# Nanobody substitutions against head decoration protein

This site on head decoration protein posed a mixed chemical problem. Its strands displayed small polar and nonpolar side chains beside acidic ones, while its loops combined charges with prolines, leucines and tyrosines. A binder had to cover the greasy parts without cutting polar groups off from both water and partners.

The target sequence was: MAIKKNVVLASTGATAGYHVIGNVSIDVLSGTTVASINSYVSEETHKAGKQALQLSASIAVEGVPEENEGAVSYIHRRLIEAKPADDKPVAGQPTLYNALDRYMLAGGVIVA

The starting nanobody was: QVQLVESGGGMVQPGGSLRLSCAASGFDFIYSWMHWVRRAPGKGPEWVSTILASLNFISYADSVEGRFTISRDNAKNTLYLQMNSLKPEDTALYYCAKSKFRGDRRSIDYWGQGTQVTVSS

In silico complex, binder last:
Amino acid sequence: MAIKKNVVLASTGATAGYHVIGNVSIDVLSGTTVASINSYVSEETHKAGKQALQLSASIAVEGVPEENEGAVSYIHRRLIEAKPADDKPVAGQPTLYNALDRYMLAGGVIVA
Amino acid sequence: QVQLVESGGGMVQPGGSLRLSCAASGFDFIYSWMHWVRRAPGKGPEWVSTILASLNFISYADSVEGRFTISRDNAKNTLYLQMNSLKPEDTALYYCAKSKFRGDRRSIDYWGQGTQVTVSS
């Protein structure tokens, strides 16, 4: 299971099209789920054993899996959610880390 | 009841170092999203660094990565920012901030008073 979306990676300027979840961490007390993401040029480069363009980038989402939902399914579902229509900074508030990267995979396609 | 009190600012020469501290009280420090944010004269707030200790999550703005280190002492409820290789453009009022993650990255709940960092020859 992975997410397909073309993303220009800030770290290199390269385009990655295939994003694989490495780990999922759930913190019930903070109500947060964090995923590590390995981003590859394509599904084909991943299957061929080529290096990821970016390893172990972390994205955090607000929330934890539902009672009968697996963590892997949960984080894939949450990572592809649409970016809010008006994602402008509020006066007096900076753009925090999670706001910048949270929607990196928005509108992506979950693939088996 | 939430209090954030920054200290450790001062004047330094370019290339110097400072360590900022933030004494935190009135909330569950281990499970809170904590940030350093700075405001240069005449400019809006700029995010510097973020930590969530319960998940060992740390991130930095590109402009400071490799020079600044965020850390915390959970027993003392204290957040730190070690700032090395300081540049004049790092001159700013530095705030400790706490946020809630509400699906909106802009959700700082509480700010400290700030501590001034001035980098000049």

Every structure and effect described here came from computational prediction, and none was measured. Each round made a substitution in the binder and compared it with the parent sequence, the best design up to that point. At the start, CDR1 and CDR2 lay mostly against the target's strands, CDR3 reached both a strand and a long loop, and framework residues also met that loop.

## Round 1: R105W

On this prediction, R105W would make binding weaker. In CDR3, R105 had formed a salt bridge with target D87 and rested against target A99 and L100, despite the nearby positive charge of target K83. Tryptophan replaced a flexible cation with a bulky neutral ring system, and the variant could not be placed reliably on the target.

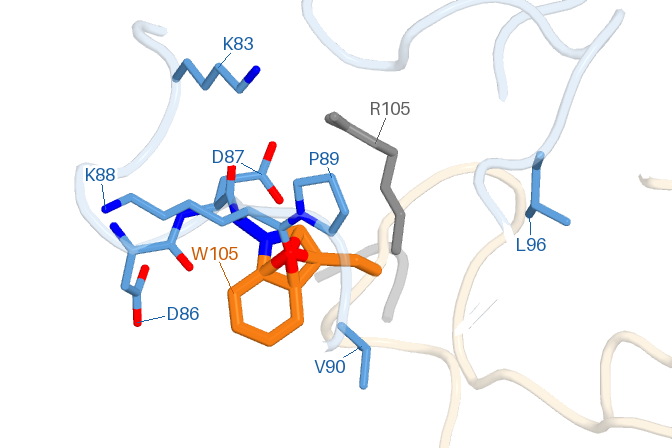
R105W is shown with the old side chain in gray, the new one in orange, and target residues including K83, D86 and D87 in blue. Dashes in these pictures mark polar contacts in a single prediction; the discussion ignores those that don't recur across predictions.

## Round 2: R105E

With R105E, the modelled binder held the target less firmly. Reversing the charge may have turned attraction to target D87 into repulsion, although no dependable arrangement emerged to show this.

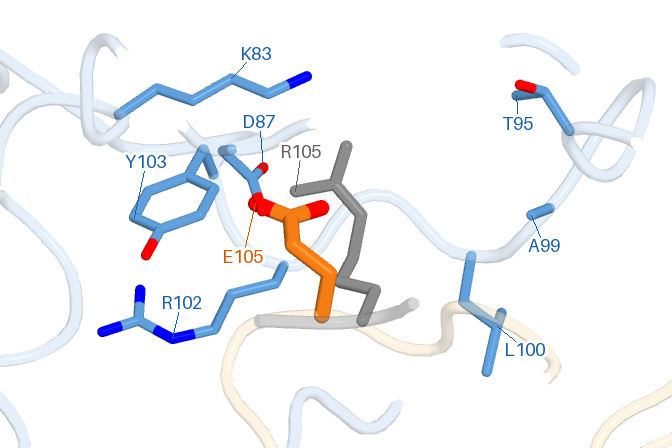
R105E is shown with target K83, D87, A99 and L100.

## Round 3: R105G

The R105G variant was expected to bind less tightly than the parent sequence. Glycine left no side chain to reach target D87, A99 or L100 and may also have loosened CDR3. The binder's placement was again uncertain.

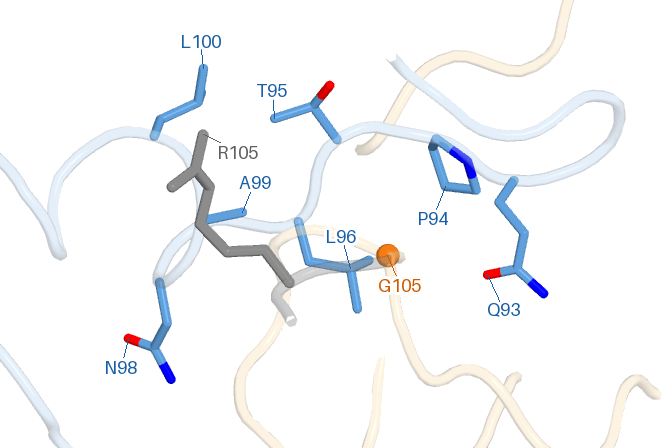
R105G is overlaid on the parent's pose near target L96, A99 and L100.

## Round 4: W33F

With W33F in place, the binder roughly matched the parent sequence in predicted binding. W33 in CDR1 had leaned on target A60, whereas the smaller phenylalanine only grazed target T32. The binder shifted, bringing its R106 against target Y97 and breaking the salt bridge from its R105 to target D87. These changes may have offset each other, and W33 stayed.

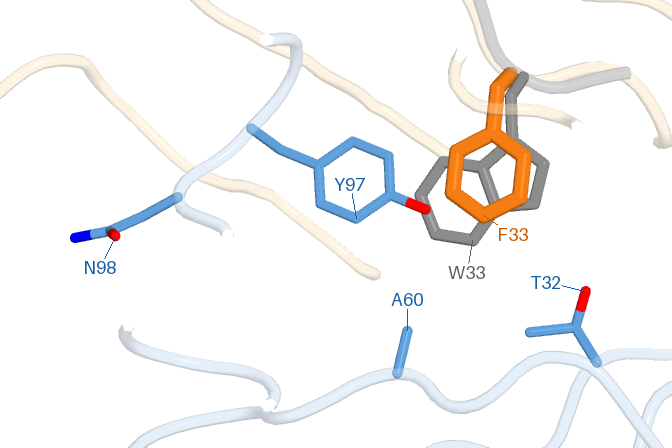
W33F is shown with target T32, A60 and Y97.

## Round 5: R105H

The binder was changed by R105H, and predicted binding was impaired. No trustworthy geometry resulted for histidine, which is shorter than arginine and mostly uncharged. Taken together, the replacements at 105 suggested that a long, positive side chain suited this aspartate-bearing target loop. The starting sequence remained the parent.

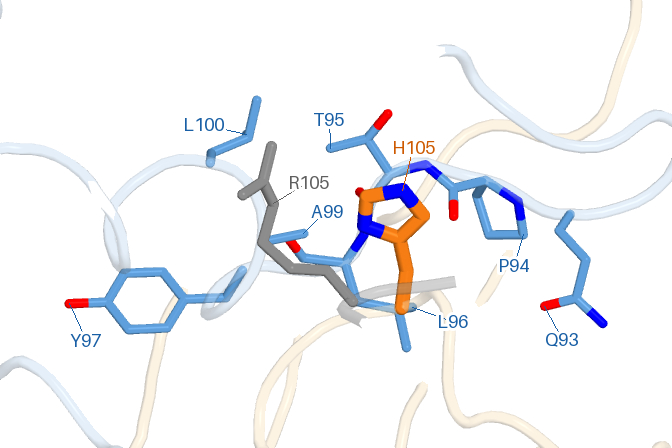
R105H is overlaid on the parent's pose near target Y97, A99 and L100.

## Round 6: R102P

R102P was predicted to make binding stronger. The CDR3 arginine had only brushed target E62, while proline settled against target L96. Binder L52 also gained contact with target S30, and binder R105 moved its salt bridge from target D87 to D86. Proline's nonpolar ring suited a leucine neighbor, and its restricted backbone may have steadied CDR3. R102P was carried forward.

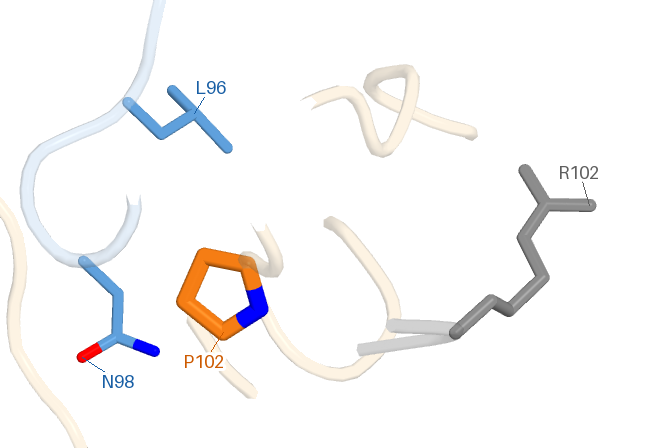
R102P is shown near target L96 and N98, with the old binder overlaid on the new pose.

## Round 7: Y31H

With Y31H, the modelled binder held the target far more firmly. Tyrosine in CDR1 had lain against target D27 and L29. Histidine kept both contacts and added a hydrogen bond to D27, against which binder S54 now also packed. The smaller ring probably positioned a donor better for the carboxylate. The parent sequence became Y31H/R102P.

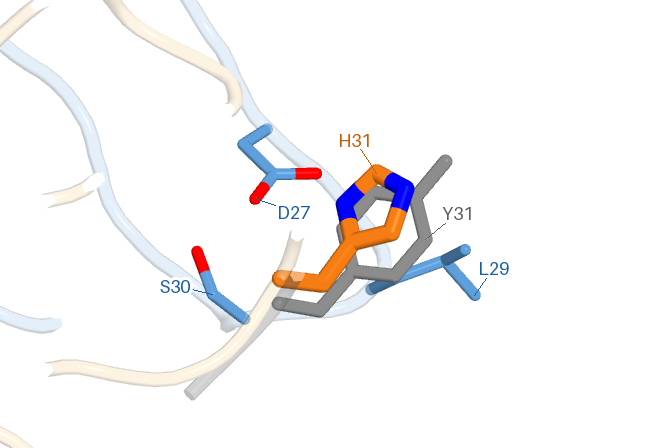
Y31H is shown with target D27, L29 and S30.

## Round 8: L52E

The L52E variant was expected to bind far less tightly than the parent sequence. L52 in CDR2 had covered target S30 and T32, and with glutamate no reliable complex was obtained. The cost of burying a charge, particularly near target D27, was a plausible cause.

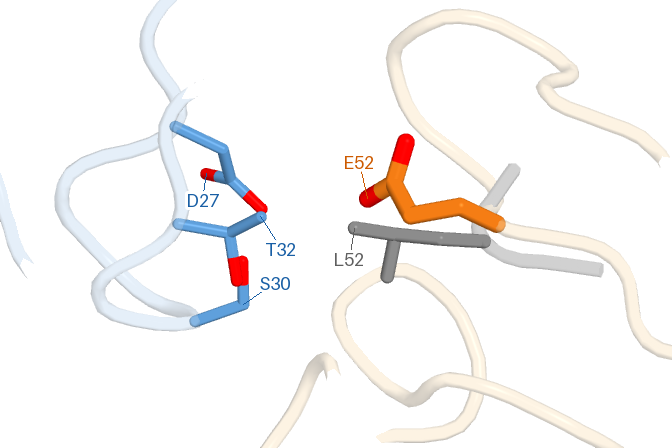
L52E is overlaid on the parent's pose near target D27, S30 and T32.

## Round 9: S107R

With S107R in place, computed binding was about level with the parent's. Serine in CDR3 had scarcely reached target Q93, while the longer arginine lay against target V90. Binder W47 meanwhile lost contact with target N98. The exchange brought no clear benefit, and S107 was retained.

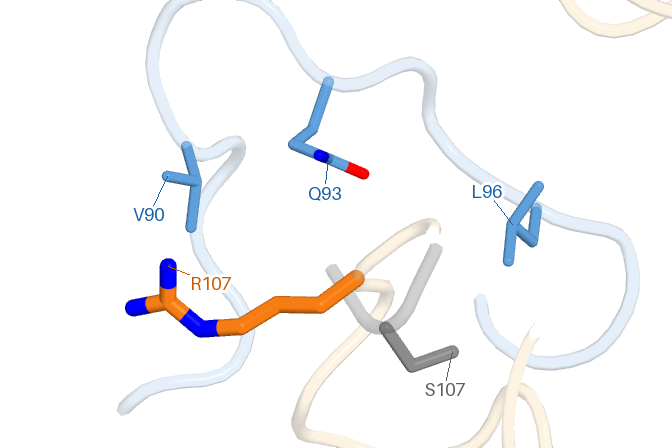
S107R is shown with target V90, Q93 and L96.

## Round 10: L52T

The substitution L52T was followed by a large impairment in predicted binding. The complex was too uncertain to show what replaced leucine's contacts with target S30 and T32. Because neutral threonine fared badly as well as glutamate, charge alone could not explain this position. Leucine's nonpolar bulk was the likelier requirement.

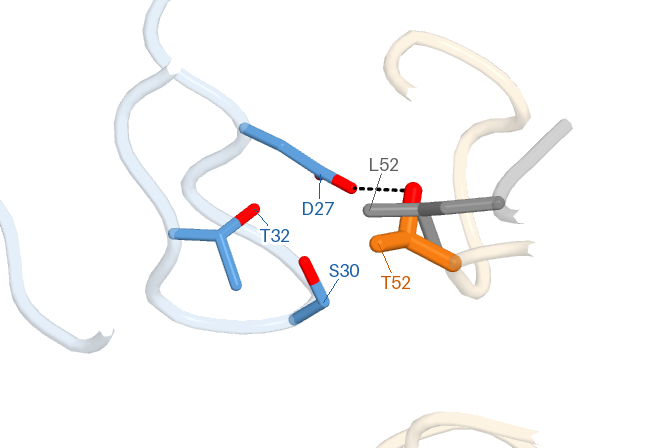
L52T is shown with target D27, S30 and T32.

## Round 11: L55V

On this prediction, L55V would leave binding much the same. L55 in CDR2 had spanned target S25, I26, D27, T32 and V34. Valine still met S25, D27 and V34, suggesting that a shorter hydrophobic side chain covered enough of the patch. The parent kept leucine.

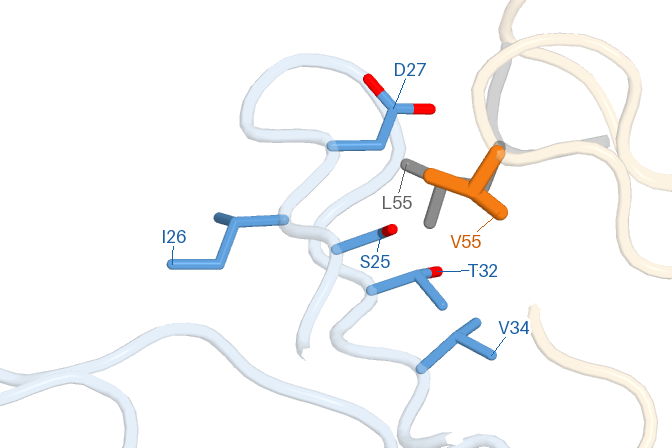
L55V is shown with target S25, I26, D27, T32 and V34.

## Round 12: F57T

With F57T, the binder's predicted hold on the target was far weaker. The CDR2 phenylalanine had bridged target strand residues V34, S58 and A60 and target loop residues Y97 and L100. Threonine reached only V34, apparently being too small to span the two surfaces. Binder P45 and L55 also lost contact with target G92 and T32, respectively.

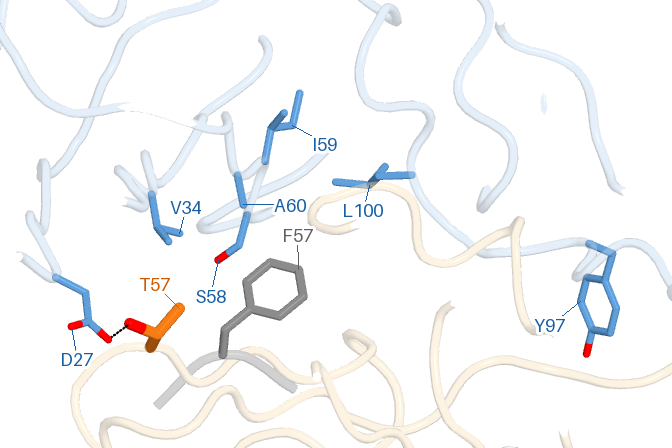
F57T is shown with target V34, S58, A60, Y97 and L100.

## Round 13: S54Y

The S54Y variant was predicted to bind much less tightly than the parent sequence. Serine in CDR2 had both touched and hydrogen-bonded to target D27. Tyrosine kept the contact but lost the bond, and binder W47 parted from target N98. Although both side chains carry a hydroxyl, tyrosine probably held it too far from the backbone.

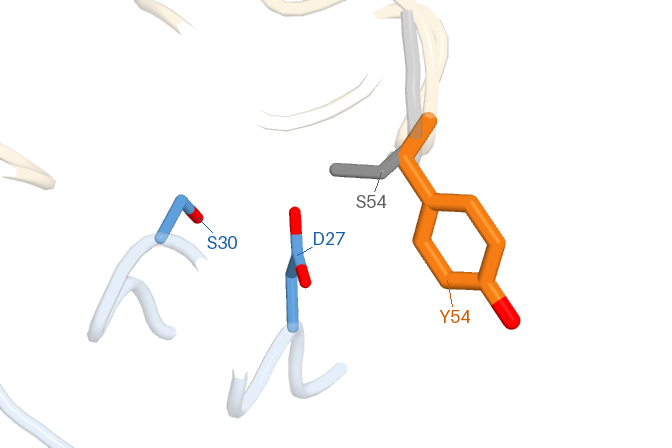
S54Y is shown with target D27 and S30.

## Round 14: F57L

With F57L in place, the binder underperformed the parent sequence in computed binding. Like threonine, leucine kept only target V34 among the ring's partners, and binder W47 again lost target N98. The penalty was milder than for threonine, suggesting that hydrophobicity helped but could not replace the breadth of an aromatic ring.

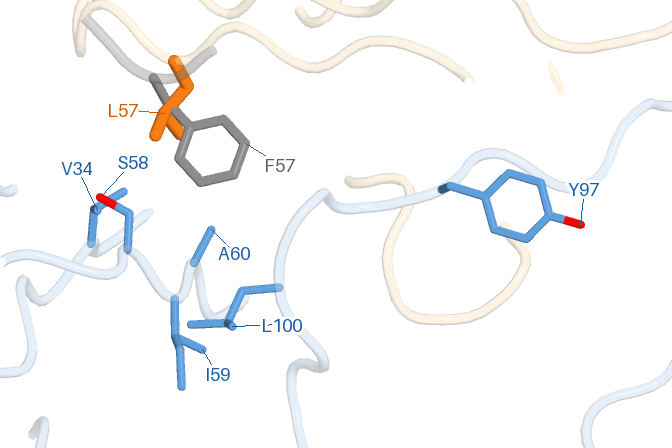
F57L is shown with target V34, S58, A60, Y97 and L100.

## Round 15: F101P

The binder was changed by F101P, which impaired predicted binding. F101 in CDR3 had covered target T32, A60, V61 and E62, whereas proline merely skimmed target S30. The neighboring binder P102 also lost target L96. Both the missing aromatic surface and the constraint of consecutive prolines may have contributed.

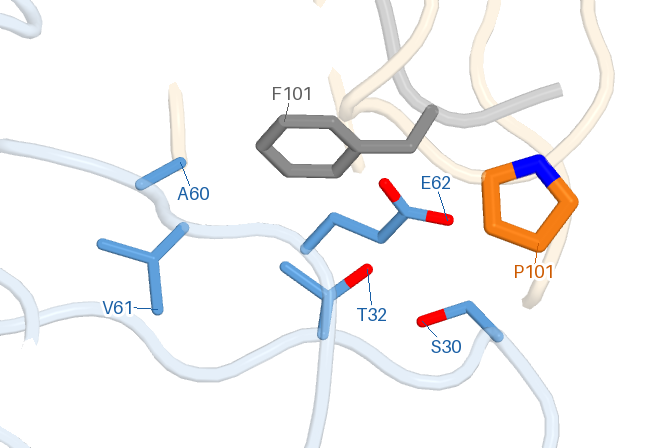
F101P is shown with target S30, T32, A60, V61 and E62.

## Round 16: L55N

L55N was predicted to make binding far weaker. Asparagine made no lasting contact where leucine had covered the target strands around S25 and V34. Binder H31 also lost its hydrogen bond and packing with target D27, and binder P45 lost target G92. Since the smaller valine had been tolerated, polarity seemed a likelier cause than size. The parent remained Y31H/R102P.

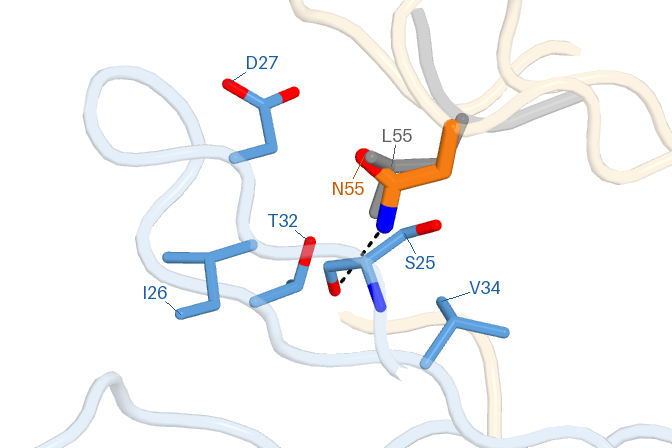
L55N is shown with target S25, I26, D27, T32 and V34.

## Round 17: R106L

With R106L, the modelled binder held the target more firmly. In the parent, this CDR3 arginine had no consistent partner. Leucine packed against target L96, and their backbones formed a hydrogen bond. The binder shifted, so that its V37 moved from target P94 to L96, its G103 gained a backbone hydrogen bond to target N98, and its R105 met target T95. Binder P45 left target G92 and Q93. Leucine probably suited this hydrophobic stretch of loop, though its own contacts could not be separated from the wider rearrangement. R106L was kept.

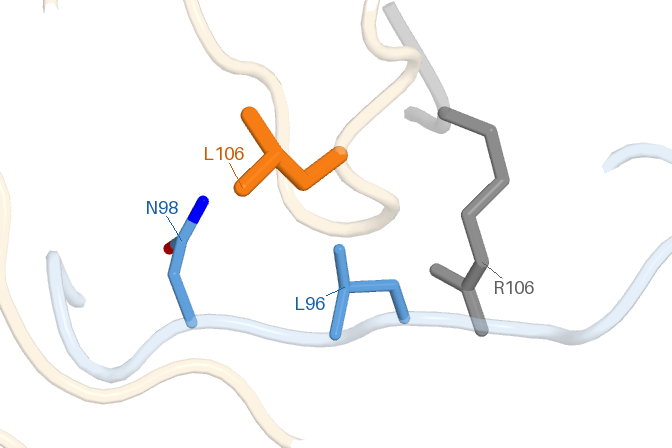
R106L is shown near target L96 and N98, with the old binder overlaid on the new pose.

## Y31H/R102P/R106L

The best design overall was Y31H/R102P/R106L, which had a confidently modelled interface and was predicted to bind far better than the start.

Its sequence was: QVQLVESGGGMVQPGGSLRLSCAASGFDFIHSWMHWVRRAPGKGPEWVSTILASLNFISYADSVEGRFTISRDNAKNTLYLQMNSLKPEDTALYYCAKSKFPGDRLSIDYWGQGTQVTVSS

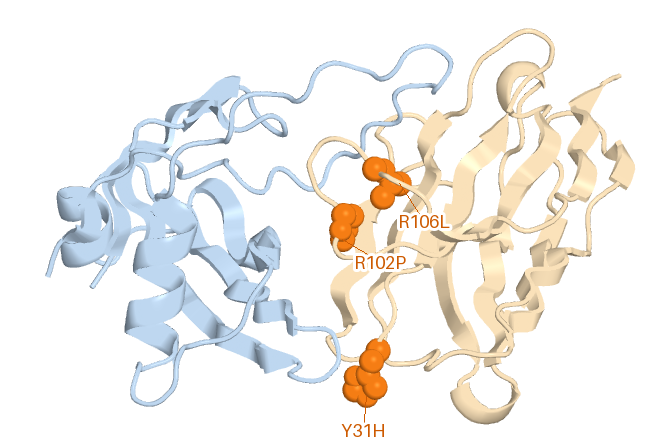
The whole complex is shown with the target in pale blue, the binder in pale orange and the Y31H/R102P/R106L side chains as orange spheres.

On the target's strands, the predictions favored compact hydrogen-bond donors for target D27, supplied by binder H31 and S54. Beside these they favored nonpolar cover: leucine at binder position 52, leucine or valine at 55, and phenylalanine at 57 and 101. Either tryptophan or phenylalanine served at 33.

Along the target's long loop, they favored proline at binder position 102 and leucine at 106, which finally met target L100 and L96, respectively. Binder V37, P45 and I108 also gathered around target L96, though they were never varied. Arginine was preferred at binder position 105, where it ended up hydrogen-bonded to the backbone of target D87, while 107 accepted serine or arginine.

The predictions argued against polar or charged side chains at binder positions 52 and 55, a bulky ring at 54, smaller nonaromatic residues at 57, proline at 101, and giving up the arginine at 105.